Designing a nanobody against CutA

A proline stands out in the site considered here, sitting in a loop just past the end of a helix. It belongs to the target, the bacterial divalent-cation tolerance protein CutA, and the binder is a nanobody. Every structure and outcome below comes from computation, and nothing rests on a binding measurement.

Target sequence: MNDPLLVLTTYPDQEGAERLAAELVRARLAACVNVLPAVRSFYLWEGRENSGTEHQLFIKTRDALYPQVESAILDAHPYELPEIIATTISRGLPGYLNWIESSTS

Starting nanobody: EVQLVESGGGLVQAGGSLRLSCAASGSYIISHRTGWYRQAPGKQRVVVASISKKGFTYYSNSVKGRFTISRDNAKNTVYLQMNSLKPEDTAVYYCWLRDSDRENYWGQGTQVTVSS

Predicted complex (target, then binder):
């Protein structure tokens, strides 16, 4: 069984976030993508405090597709180093997890 | 080997316009995400504008409505039209390309100075 995977990334504007979400689903790289309202990010970069507004994406996919999901995000993302991280979905409603598999390729 | 060569920078008065060009070699710009970053004195390099393989554009809030990114695929060149320039736009502007192997390529940078 290919493990269901939750991929997290951010995007600097709403329109671009929604476009990336739609592209991932259309290409069957994700079963579903949530685009959340704006979030505030805080971090250090080159020793300086930074903050900004971004839009969070939750991408429901399969572990085997991660390289293709990553590539699609990178193609769409304007940042030199975009946030792209992932975690395994260790439990879920069986029908929903099956739907993730059947909806992706 | 991908190479990016910027041109078009210079000194301009506030309210003026400049057009930056970035000629690419070693790869086709239509196949990759390309764009422009800038670095003001004492600041980190930040994205200004970019254009995806499919032609979708992104602009930072500070330049939206004033700057326009475009490309000429026949000349393998990416442009940044900068209108209504402000002193805050003073920076070194860098052309950027991300290839299919996830590598980032940068030009040498071109100085833009906007006097008040």
């Amino acid at each position: 069984m290919n493990d269901p995977l939750l991929v997290l990334t951010t995007y600097p504007d709403q329109e671009g976030a929604e476009r990336l979400a739609a592209e991932l689903v259309r290409a069957r790289l994700a079963a579903c993508v949530n685009v959340l309202p704006a979030v505030r990010s805080f971090y250090l970069w080159e020793g300086r405090e930074n903050s900004g507004t971004e839009h969070q994406l939750f991408i429901k996919t399969r572990d085997a597709l991660y390289p293709q999901v990553e590539s699609a995000i990178l193609d769409a993302h304007p940042y030199e180093l975009p946030e792209i991280i992932a975690t395994t979905i260790s439990r879920g409603l069986p029908g929903y997890l099956n739907w993730i598999e059947s909806s992706t390729s | 080997e991908v190479q990016l060569v910027e041109s078009g920078g210079g000194l301009v008065q506030a309210g003026g316009s400049l057009r930056l060009s970035c000629a690419a070699s070693g790869s086709y710009i239509i196949s990759h995400r390309t764009g422009w970053y800038r670095q003001a004195p004492g600041k980190q390099r930040v994205v200004v504008a970019s254009i995806s393989k499919k032609g979708f554009t992104y602009y930072s809030n500070s330049v939206k409505g004033r700057f326009t990114i475009s490309r000429d695929n026949a000349k393998n060149t990416v442009y940044l039209q900068m209108n209504s320039l402000k002193p805050e736009d003073t920076a070194v502007y860098y052309c950027w390309l991300r290839d299919s192997d996830r590598e980032n390529y940068w030009g040498q940078g071109t100085q833009v100075t906007v006097s008040s």

Residues are numbered sequentially along each chain, without an antibody numbering scheme. The proline is target Pro78, in the loop from His77 to Pro82, and the preceding helix carries Ser71, Leu74, Asp75 and Ala76. A second helix presents Arg19, Leu20 and Glu23, and another loop adds Pro12 and Asp13. Each trial makes its swaps in the working design, the best nanobody so far, and is compared with it.

Trial 1. The swaps are Phe56→Trp/Arg102→His. Phe56, in CDR2, lies against target Arg19, while Arg102, in CDR3, touches target Leu74 and forms a salt bridge with Glu70. The pair is expected to help, and both swaps enter the working design. Trp56 still meets Arg19, and His102 gives up the salt bridge to rest on Ser71 and Leu74. The broader indole or the more compact histidine may fit the helical surface better, but their contributions cannot be separated.

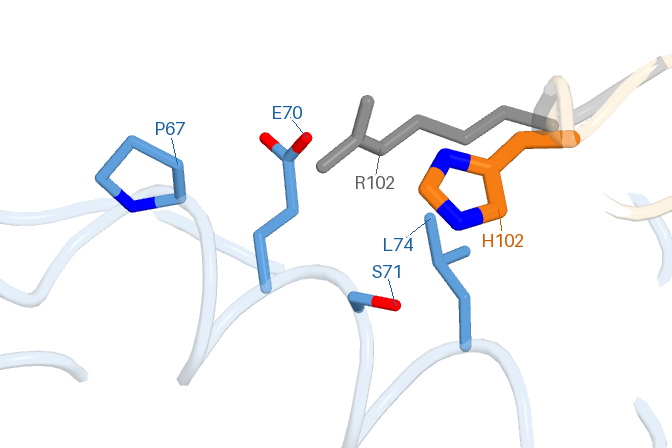
Arg102→His beside target Pro67, Glu70, Ser71 and Leu74, with the old side chain gray, the new one orange and target residues blue, as in all close-ups. Here and below, any dashes link polar atoms that lie close in one sampled model; the text follows the consensus of the predictions, so the two can differ.

Trial 2. Trp56→Leu/Arg98→Ser changes the ring on target Arg19 and a CDR3 arginine that lies along target Leu74 and hydrogen-bonds to the backbone of Leu74, His77, Tyr79 and Glu80. The variant underperforms in silico and is set aside. Neither new residue holds a steady contact, and binder Arg33 shifts toward Leu74 and Asp75. Both replacements are probably too short to do the old jobs, though either could account for the loss.

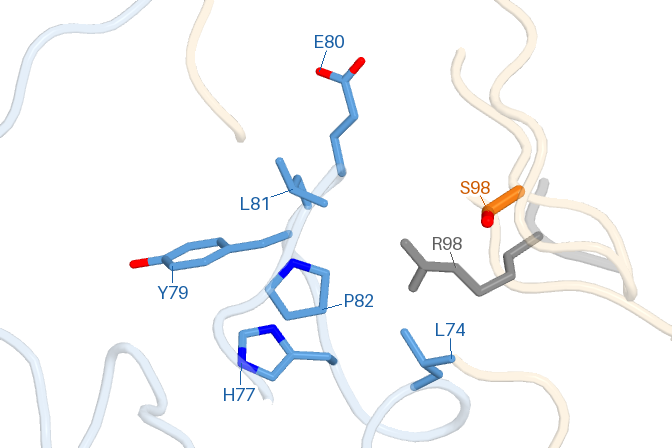
Arg98→Ser with target Leu74, His77, Tyr79, Glu80, Leu81 and Pro82.

Trial 3. Ser52→Asn alters a CDR2 residue that only grazes target Asp75. The swap is expected to enhance affinity and is kept. Asn52 hydrogen-bonds to the backbone of Asp75, although binder Lys53 stops packing against that residue. The longer amide seems to reach a partner near the helix end that the serine hydroxyl cannot use.

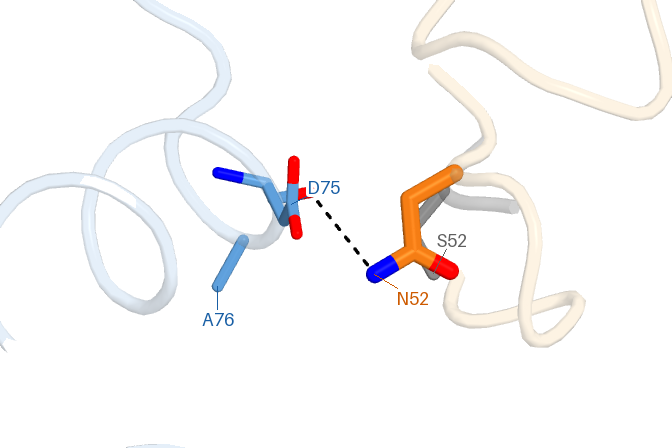
Ser52→Asn next to target Asp75 and Ala76.

Trial 4. Both swaps in Trp56→Asp/Tyr58→Phe fall in CDR2. Trp56 now covers target Arg19, Glu23 and Ala76, and Tyr58 spans Pro12, Asp13 and Pro78. Together they are expected to hurt badly, and neither is kept. Phe58 retains the tyrosine's contacts, but Asp56 abandons the packing and brings a negative charge close to Glu23. Binder Asn52 and Lys53 also lose their bonds to Asp75. Lost surface and repulsion at position 56 are the likeliest causes.

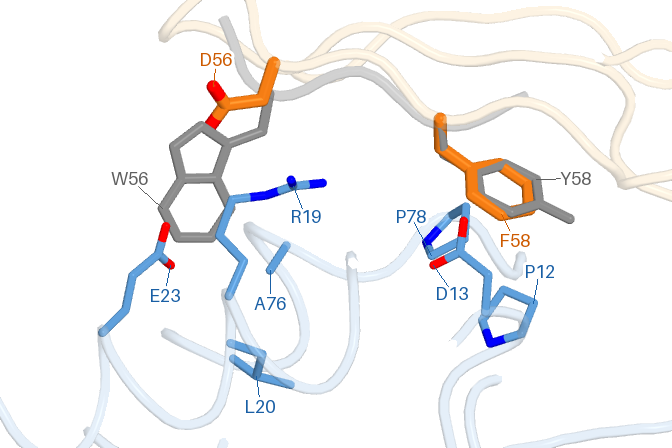
Trp56→Asp/Tyr58→Phe among target Pro12, Asp13, Arg19, Leu20, Glu23, Ala76 and Pro78.

Trial 5. Arg33→Ile replaces a CDR1 residue that touches target Ala76 and His77 and hydrogen-bonds to the backbone from Asp75 to His77. This variant outperforms the working design in silico by a wide margin and takes its place. Ile33 nestles against those same target residues without the hydrogen bonds, while binder Ser50 gains contact with Pro78 and Lys53 packs on Asp75 again. A compact nonpolar side chain probably lets the surfaces close together and avoids the cost of stripping water from a charge.

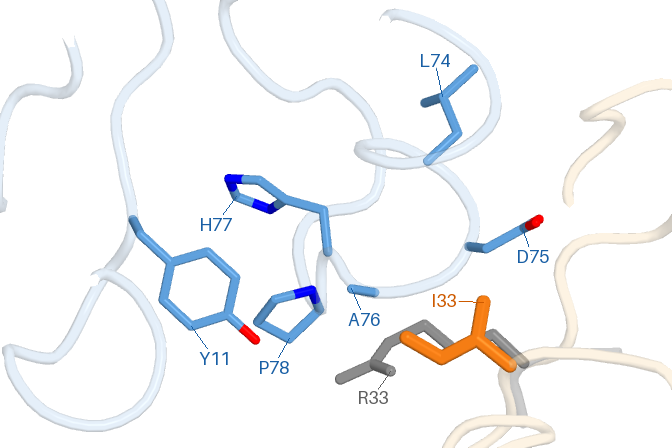
Arg33→Ile with target Tyr11, Leu74, Asp75, Ala76, His77 and Pro78.

Trial 6. In Asn52→Gln/Asn104→Thr, the old residues hydrogen-bond to the target backbone, Asn52 at Asp75 and the CDR3 residue Asn104 at Glu80. The pair is expected to reduce affinity and is dropped. Gln52 merely touches Ala76, Thr104 has no lasting contact, and binder Lys53 lets go of Asp75. New hydrogen bonds from binder His102 to Ser71 and Asp75 do not compensate. One or both asparagines may have just the reach their backbone partners require.

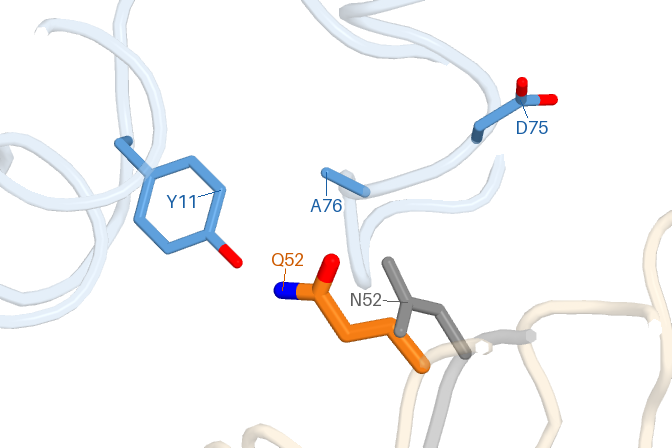
Asn52→Gln near target Tyr11, Asp75 and Ala76.

Trial 7. Tyr58→Phe now appears alone, removing the hydroxyl from the ring that lies over target Pro12, Asp13 and Pro78. It is expected to make little difference, and Tyr58 stays. Phe58 keeps those contacts, although a salt bridge from binder framework Lys64 to Asp13 disappears. The hydroxyl looks dispensable, which supports blaming Asp56 in trial 4.

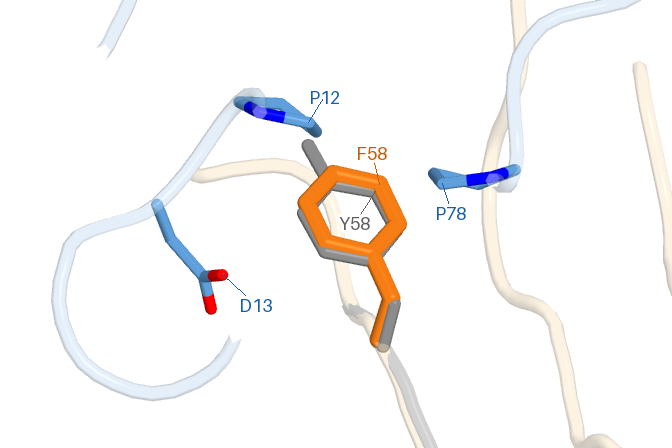
Tyr58→Phe against target Pro12, Asp13 and Pro78.

Trial 8. Ser50→Arg puts a long, charged side chain where a small CDR2 residue touches target Pro78. The variant underperforms severely in silico and is discarded. No reliable binding arrangement emerges, so there are no new contacts to interpret. A plausible explanation is that arginine has no room so close to the proline.

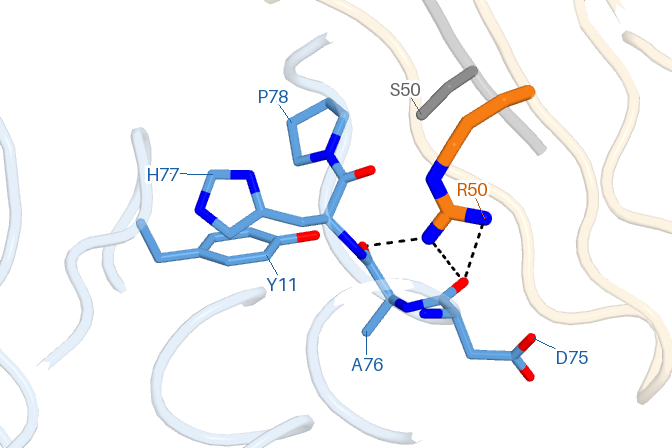
Ser50→Arg with target Tyr11, Asp75, Ala76, His77 and Pro78.

Trial 9. Tyr58→Thr trades the ring on target Pro12, Asp13 and Pro78 for a short, branched side chain. The swap is expected to hurt and is not adopted. Thr58 touches Tyr11 and Pro78 but leaves Pro12 and Asp13, and binder Lys64 loses its salt bridge. Since that bridge also vanishes harmlessly in trial 7, the missing ring is the better explanation.

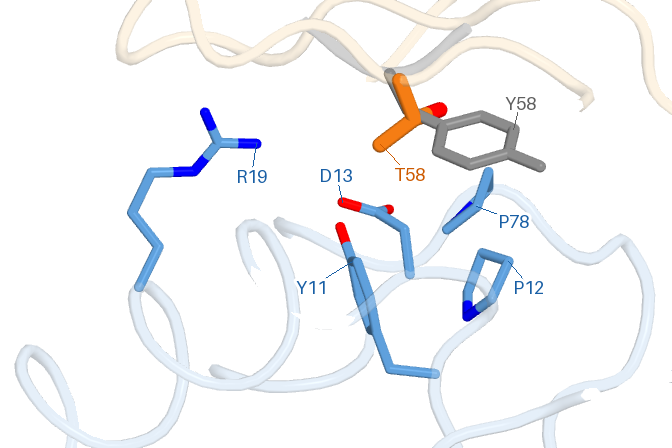
Tyr58→Thr with target Tyr11, Pro12, Asp13, Arg19 and Pro78.

Trial 10. Ser50→Phe/Arg98→Val changes the serine on target Pro78 and the arginine that touches Leu74 and bonds to the backbone of Leu74, His77 and Tyr79. The combination is expected to reduce affinity sharply and is rejected. The nanobody cannot be placed on the target with confidence. Phenylalanine may crowd the proline, and valine cannot supply arginine's hydrogen bonds, but the trial does not apportion the damage.

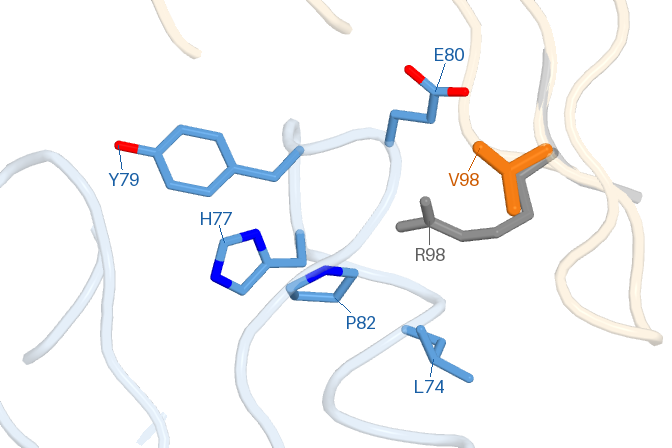
Arg98→Val, with the variant laid onto the earlier design's pose, near target Leu74, His77, Tyr79, Glu80 and Pro82.

Trial 11. Arg98→Tyr is a single swap of the arginine that lies along target Leu74 and bonds to the nearby backbone. It is expected to hurt greatly, so Arg98 remains. Tyr98 still touches Leu74 but makes none of the backbone bonds, and binder His102 slips off Leu74. Packing alone appears insufficient here. The end of a helix exposes carbonyl oxygens, which suit the several hydrogen-bond donors of a positively charged guanidinium group.

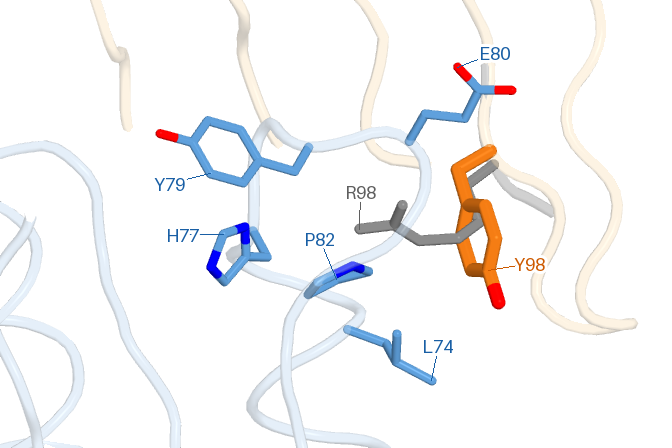
Arg98→Tyr with target Leu74, His77, Tyr79, Glu80 and Pro82.

Trial 12. With Ile33→Pro/Tyr58→Glu, the old residues are the isoleucine on target Asp75, Ala76 and His77 and the tyrosine on Pro12, Asp13 and Pro78. In silico the variant underperforms by a large margin, and it goes no further. Pro33 touches only Asp75, and binder Asn52 loses its backbone bond. Glu58 contacts Pro78, hydrogen-bonds to Tyr11 and forms a salt bridge with Arg19, but also sits near the like-charged Asp13. The polar gains apparently cannot offset that repulsion and the reduced packing at both positions.

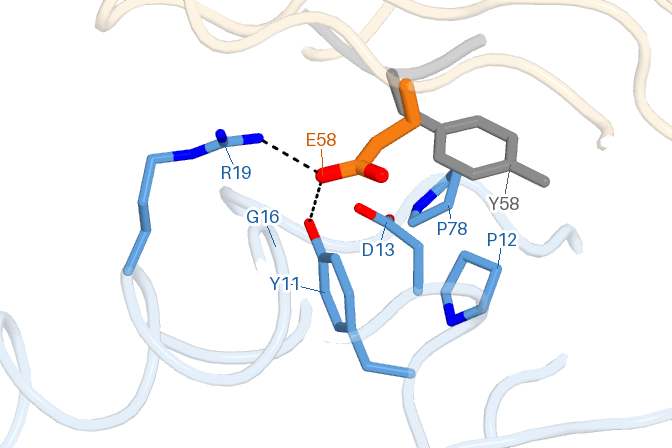
Tyr58→Glu among target Tyr11, Pro12, Asp13, Gly16, Arg19 and Pro78.

Trial 13. Ser50→Tyr keeps a hydroxyl but adds a ring at the point of contact with target Pro78. A steep reduction in affinity is expected, and the serine stays. Again the complex has no dependable arrangement. Charged and aromatic replacements fare alike, which points to their size as the shared problem.

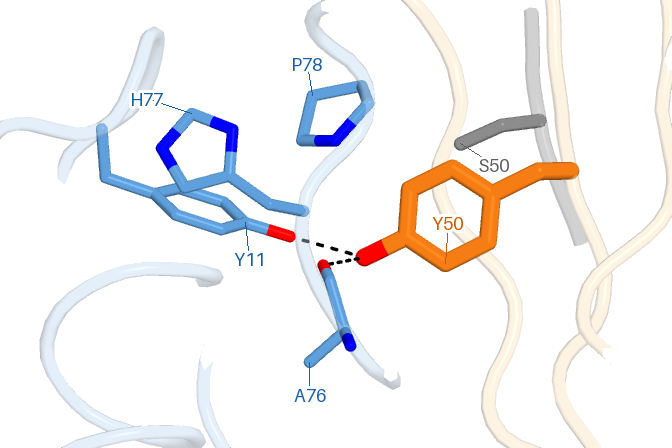
Ser50→Tyr with target Tyr11, Ala76, His77 and Pro78.

Trial 14. Trp96→Ile alters a CDR3 residue whose indole rests on target Pro78. This swap is expected to hurt and is left out. Ile96 makes no steady contact with the target, though binder framework Val47 now touches Pro78. Proline packs well against aromatic faces, and the smaller aliphatic groups probably cannot replace that surface.

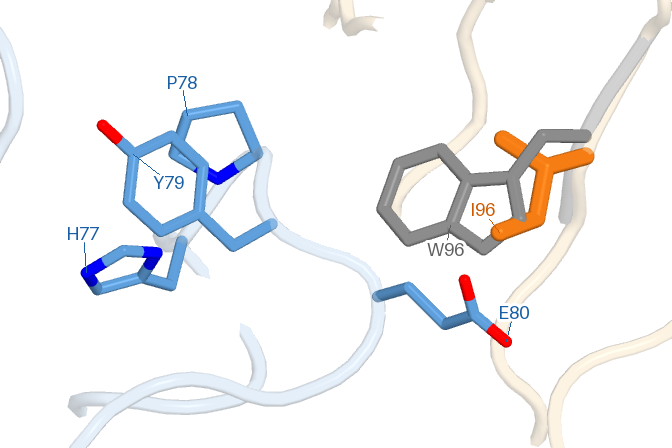
Trp96→Ile near target His77, Pro78, Tyr79 and Glu80.

Trial 15. Lys53→Arg exchanges positive side chains in CDR2, where the lysine both packs against target Asp75 and forms a salt bridge with it. The variant performs about equally in silico, and Lys53 is retained. Arg53 preserves the salt bridge without the packing, while binder Lys64 loses its link to Asp13. Either positive group seems adequate opposite Asp75.

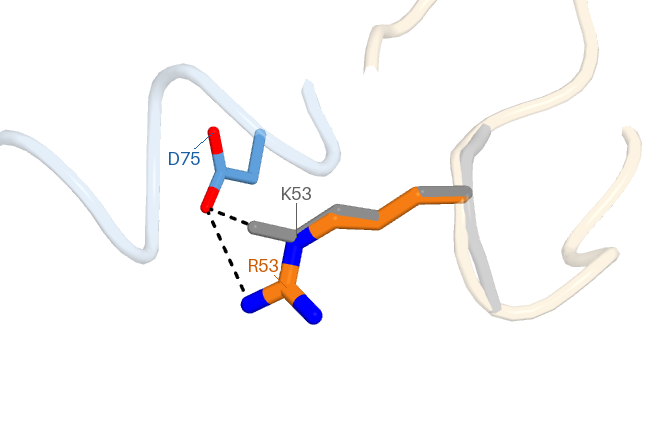
Lys53→Arg facing target Asp75.

Trial 16. Ile33→Asn/Trp56→Tyr changes the isoleucine on target Asp75, Ala76 and His77 and the tryptophan that now spans Arg19, Leu20, Glu23 and Ala76. The pair is expected to reduce affinity and is not carried forward. Asn33 replaces packing with backbone bonds to Asp75 and His77, and Tyr56 reaches only Arg19. Binder Asn52, Lys54 and Thr57 lose their bonds to Asp75, Glu23 and Arg19, respectively. The result echoes trial 5 in suggesting that packing serves position 33 better than hydrogen bonding, but the smaller ring at 56 could also be responsible.

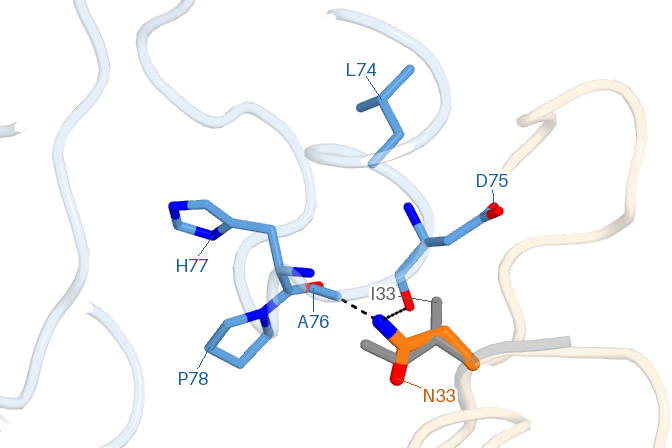
Ile33→Asn with target Leu74, Asp75, Ala76, His77 and Pro78.

Trial 17. His102→Tyr enlarges the CDR3 ring resting on target Ser71 and Leu74. No clear change in affinity is expected, so His102 stays. Tyr102 keeps the packing and adds hydrogen bonds to Ser71 and Asp75, while the salt bridge from binder Lys64 lapses. The contacts do not explain why the added bonds bring no gain, though they may simply replace bonds to water.

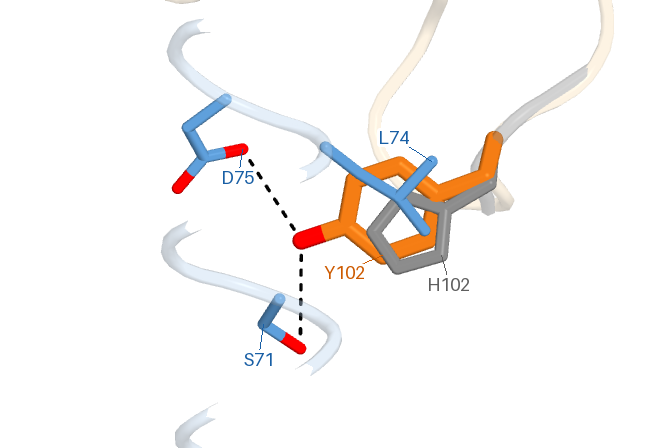
His102→Tyr against target Ser71, Leu74 and Asp75.

Trial 18. Arg98→Trp places an indole where arginine touches target Leu74 and bonds to the backbone of Leu74, His77 and Tyr79. The variant underperforms heavily in silico and is rejected. The nanobody adopts a different pose, with Trp98 against Leu29, Gln68 and Ser71. As with tyrosine, a bulky ring seems unable to stand in for the guanidinium, whose bonds may help fix the nanobody's orientation.

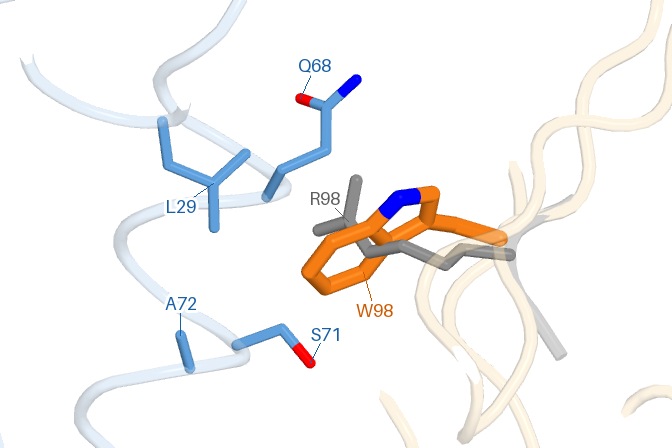
Arg98→Trp, with the old binder laid onto the new pose, near target Leu29, Gln68, Ser71 and Ala72.

Trial 19. Tyr58→Met puts a flexible, nonpolar chain in place of the ring on target Pro12, Asp13 and Pro78. It is expected to hurt, and the working design is unchanged. Met58 reaches both prolines but loses Asp13. Taken with the other swaps here, this suggests that a flat aromatic face matters more than nonpolar character alone.

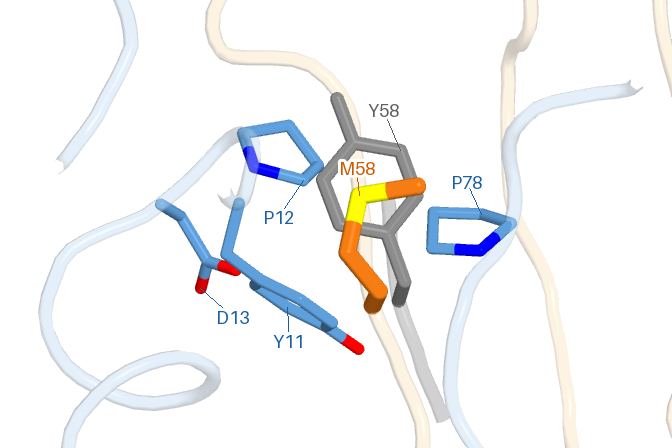
Tyr58→Met with target Tyr11, Pro12, Asp13 and Pro78.

The best design overall comes from trial 5 and carries Arg33→Ile/Ser52→Asn/Phe56→Trp/Arg102→His. It far outperforms the starting nanobody in silico, and its interface is predicted with confidence.

Final nanobody: EVQLVESGGGLVQAGGSLRLSCAASGSYIISHITGWYRQAPGKQRVVVASINKKGWTYYSNSVKGRFTISRDNAKNTVYLQMNSLKPEDTAVYYCWLRDSDHENYWGQGTQVTVSS

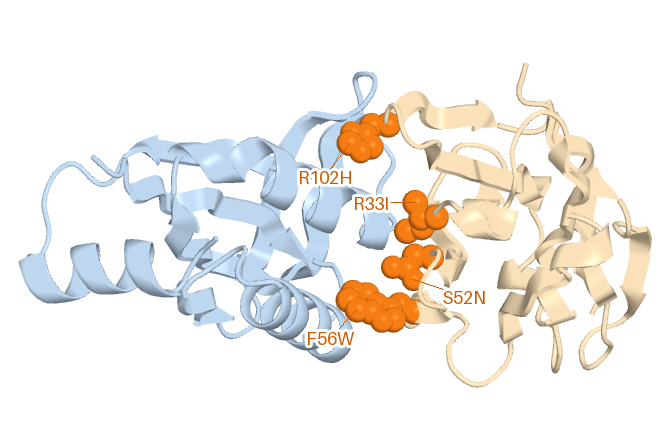
The whole final complex, with the target pale blue, the binder pale orange and the side chains that differ from the start as orange spheres.

The predictions favor a binder that fits closely around target Pro78 and the preceding helix end. Around the proline, they favor a small serine at binder position 50, tryptophan at 96, and tyrosine or phenylalanine at 58. At the helix end, they favor nonpolar isoleucine at 33, arginine at 98 and asparagine at 52 for the target backbone, and lysine or arginine at 53 opposite Asp75. Histidine and tyrosine serve equally at 102. Tryptophan at 56 covers the helix bearing Arg19, although it is never tested alone. Binder framework residues Tyr37, Val47 and Trp106 also contact the loop from Pro78 to Glu80, but remain untested.

The predictions argue against bulk at position 50, against replacing Arg98 and against giving up the rings at 58 and 96. Less directly, they warn against acidic side chains near target Asp13 or Glu23, and against trading close packing for extra polar contacts.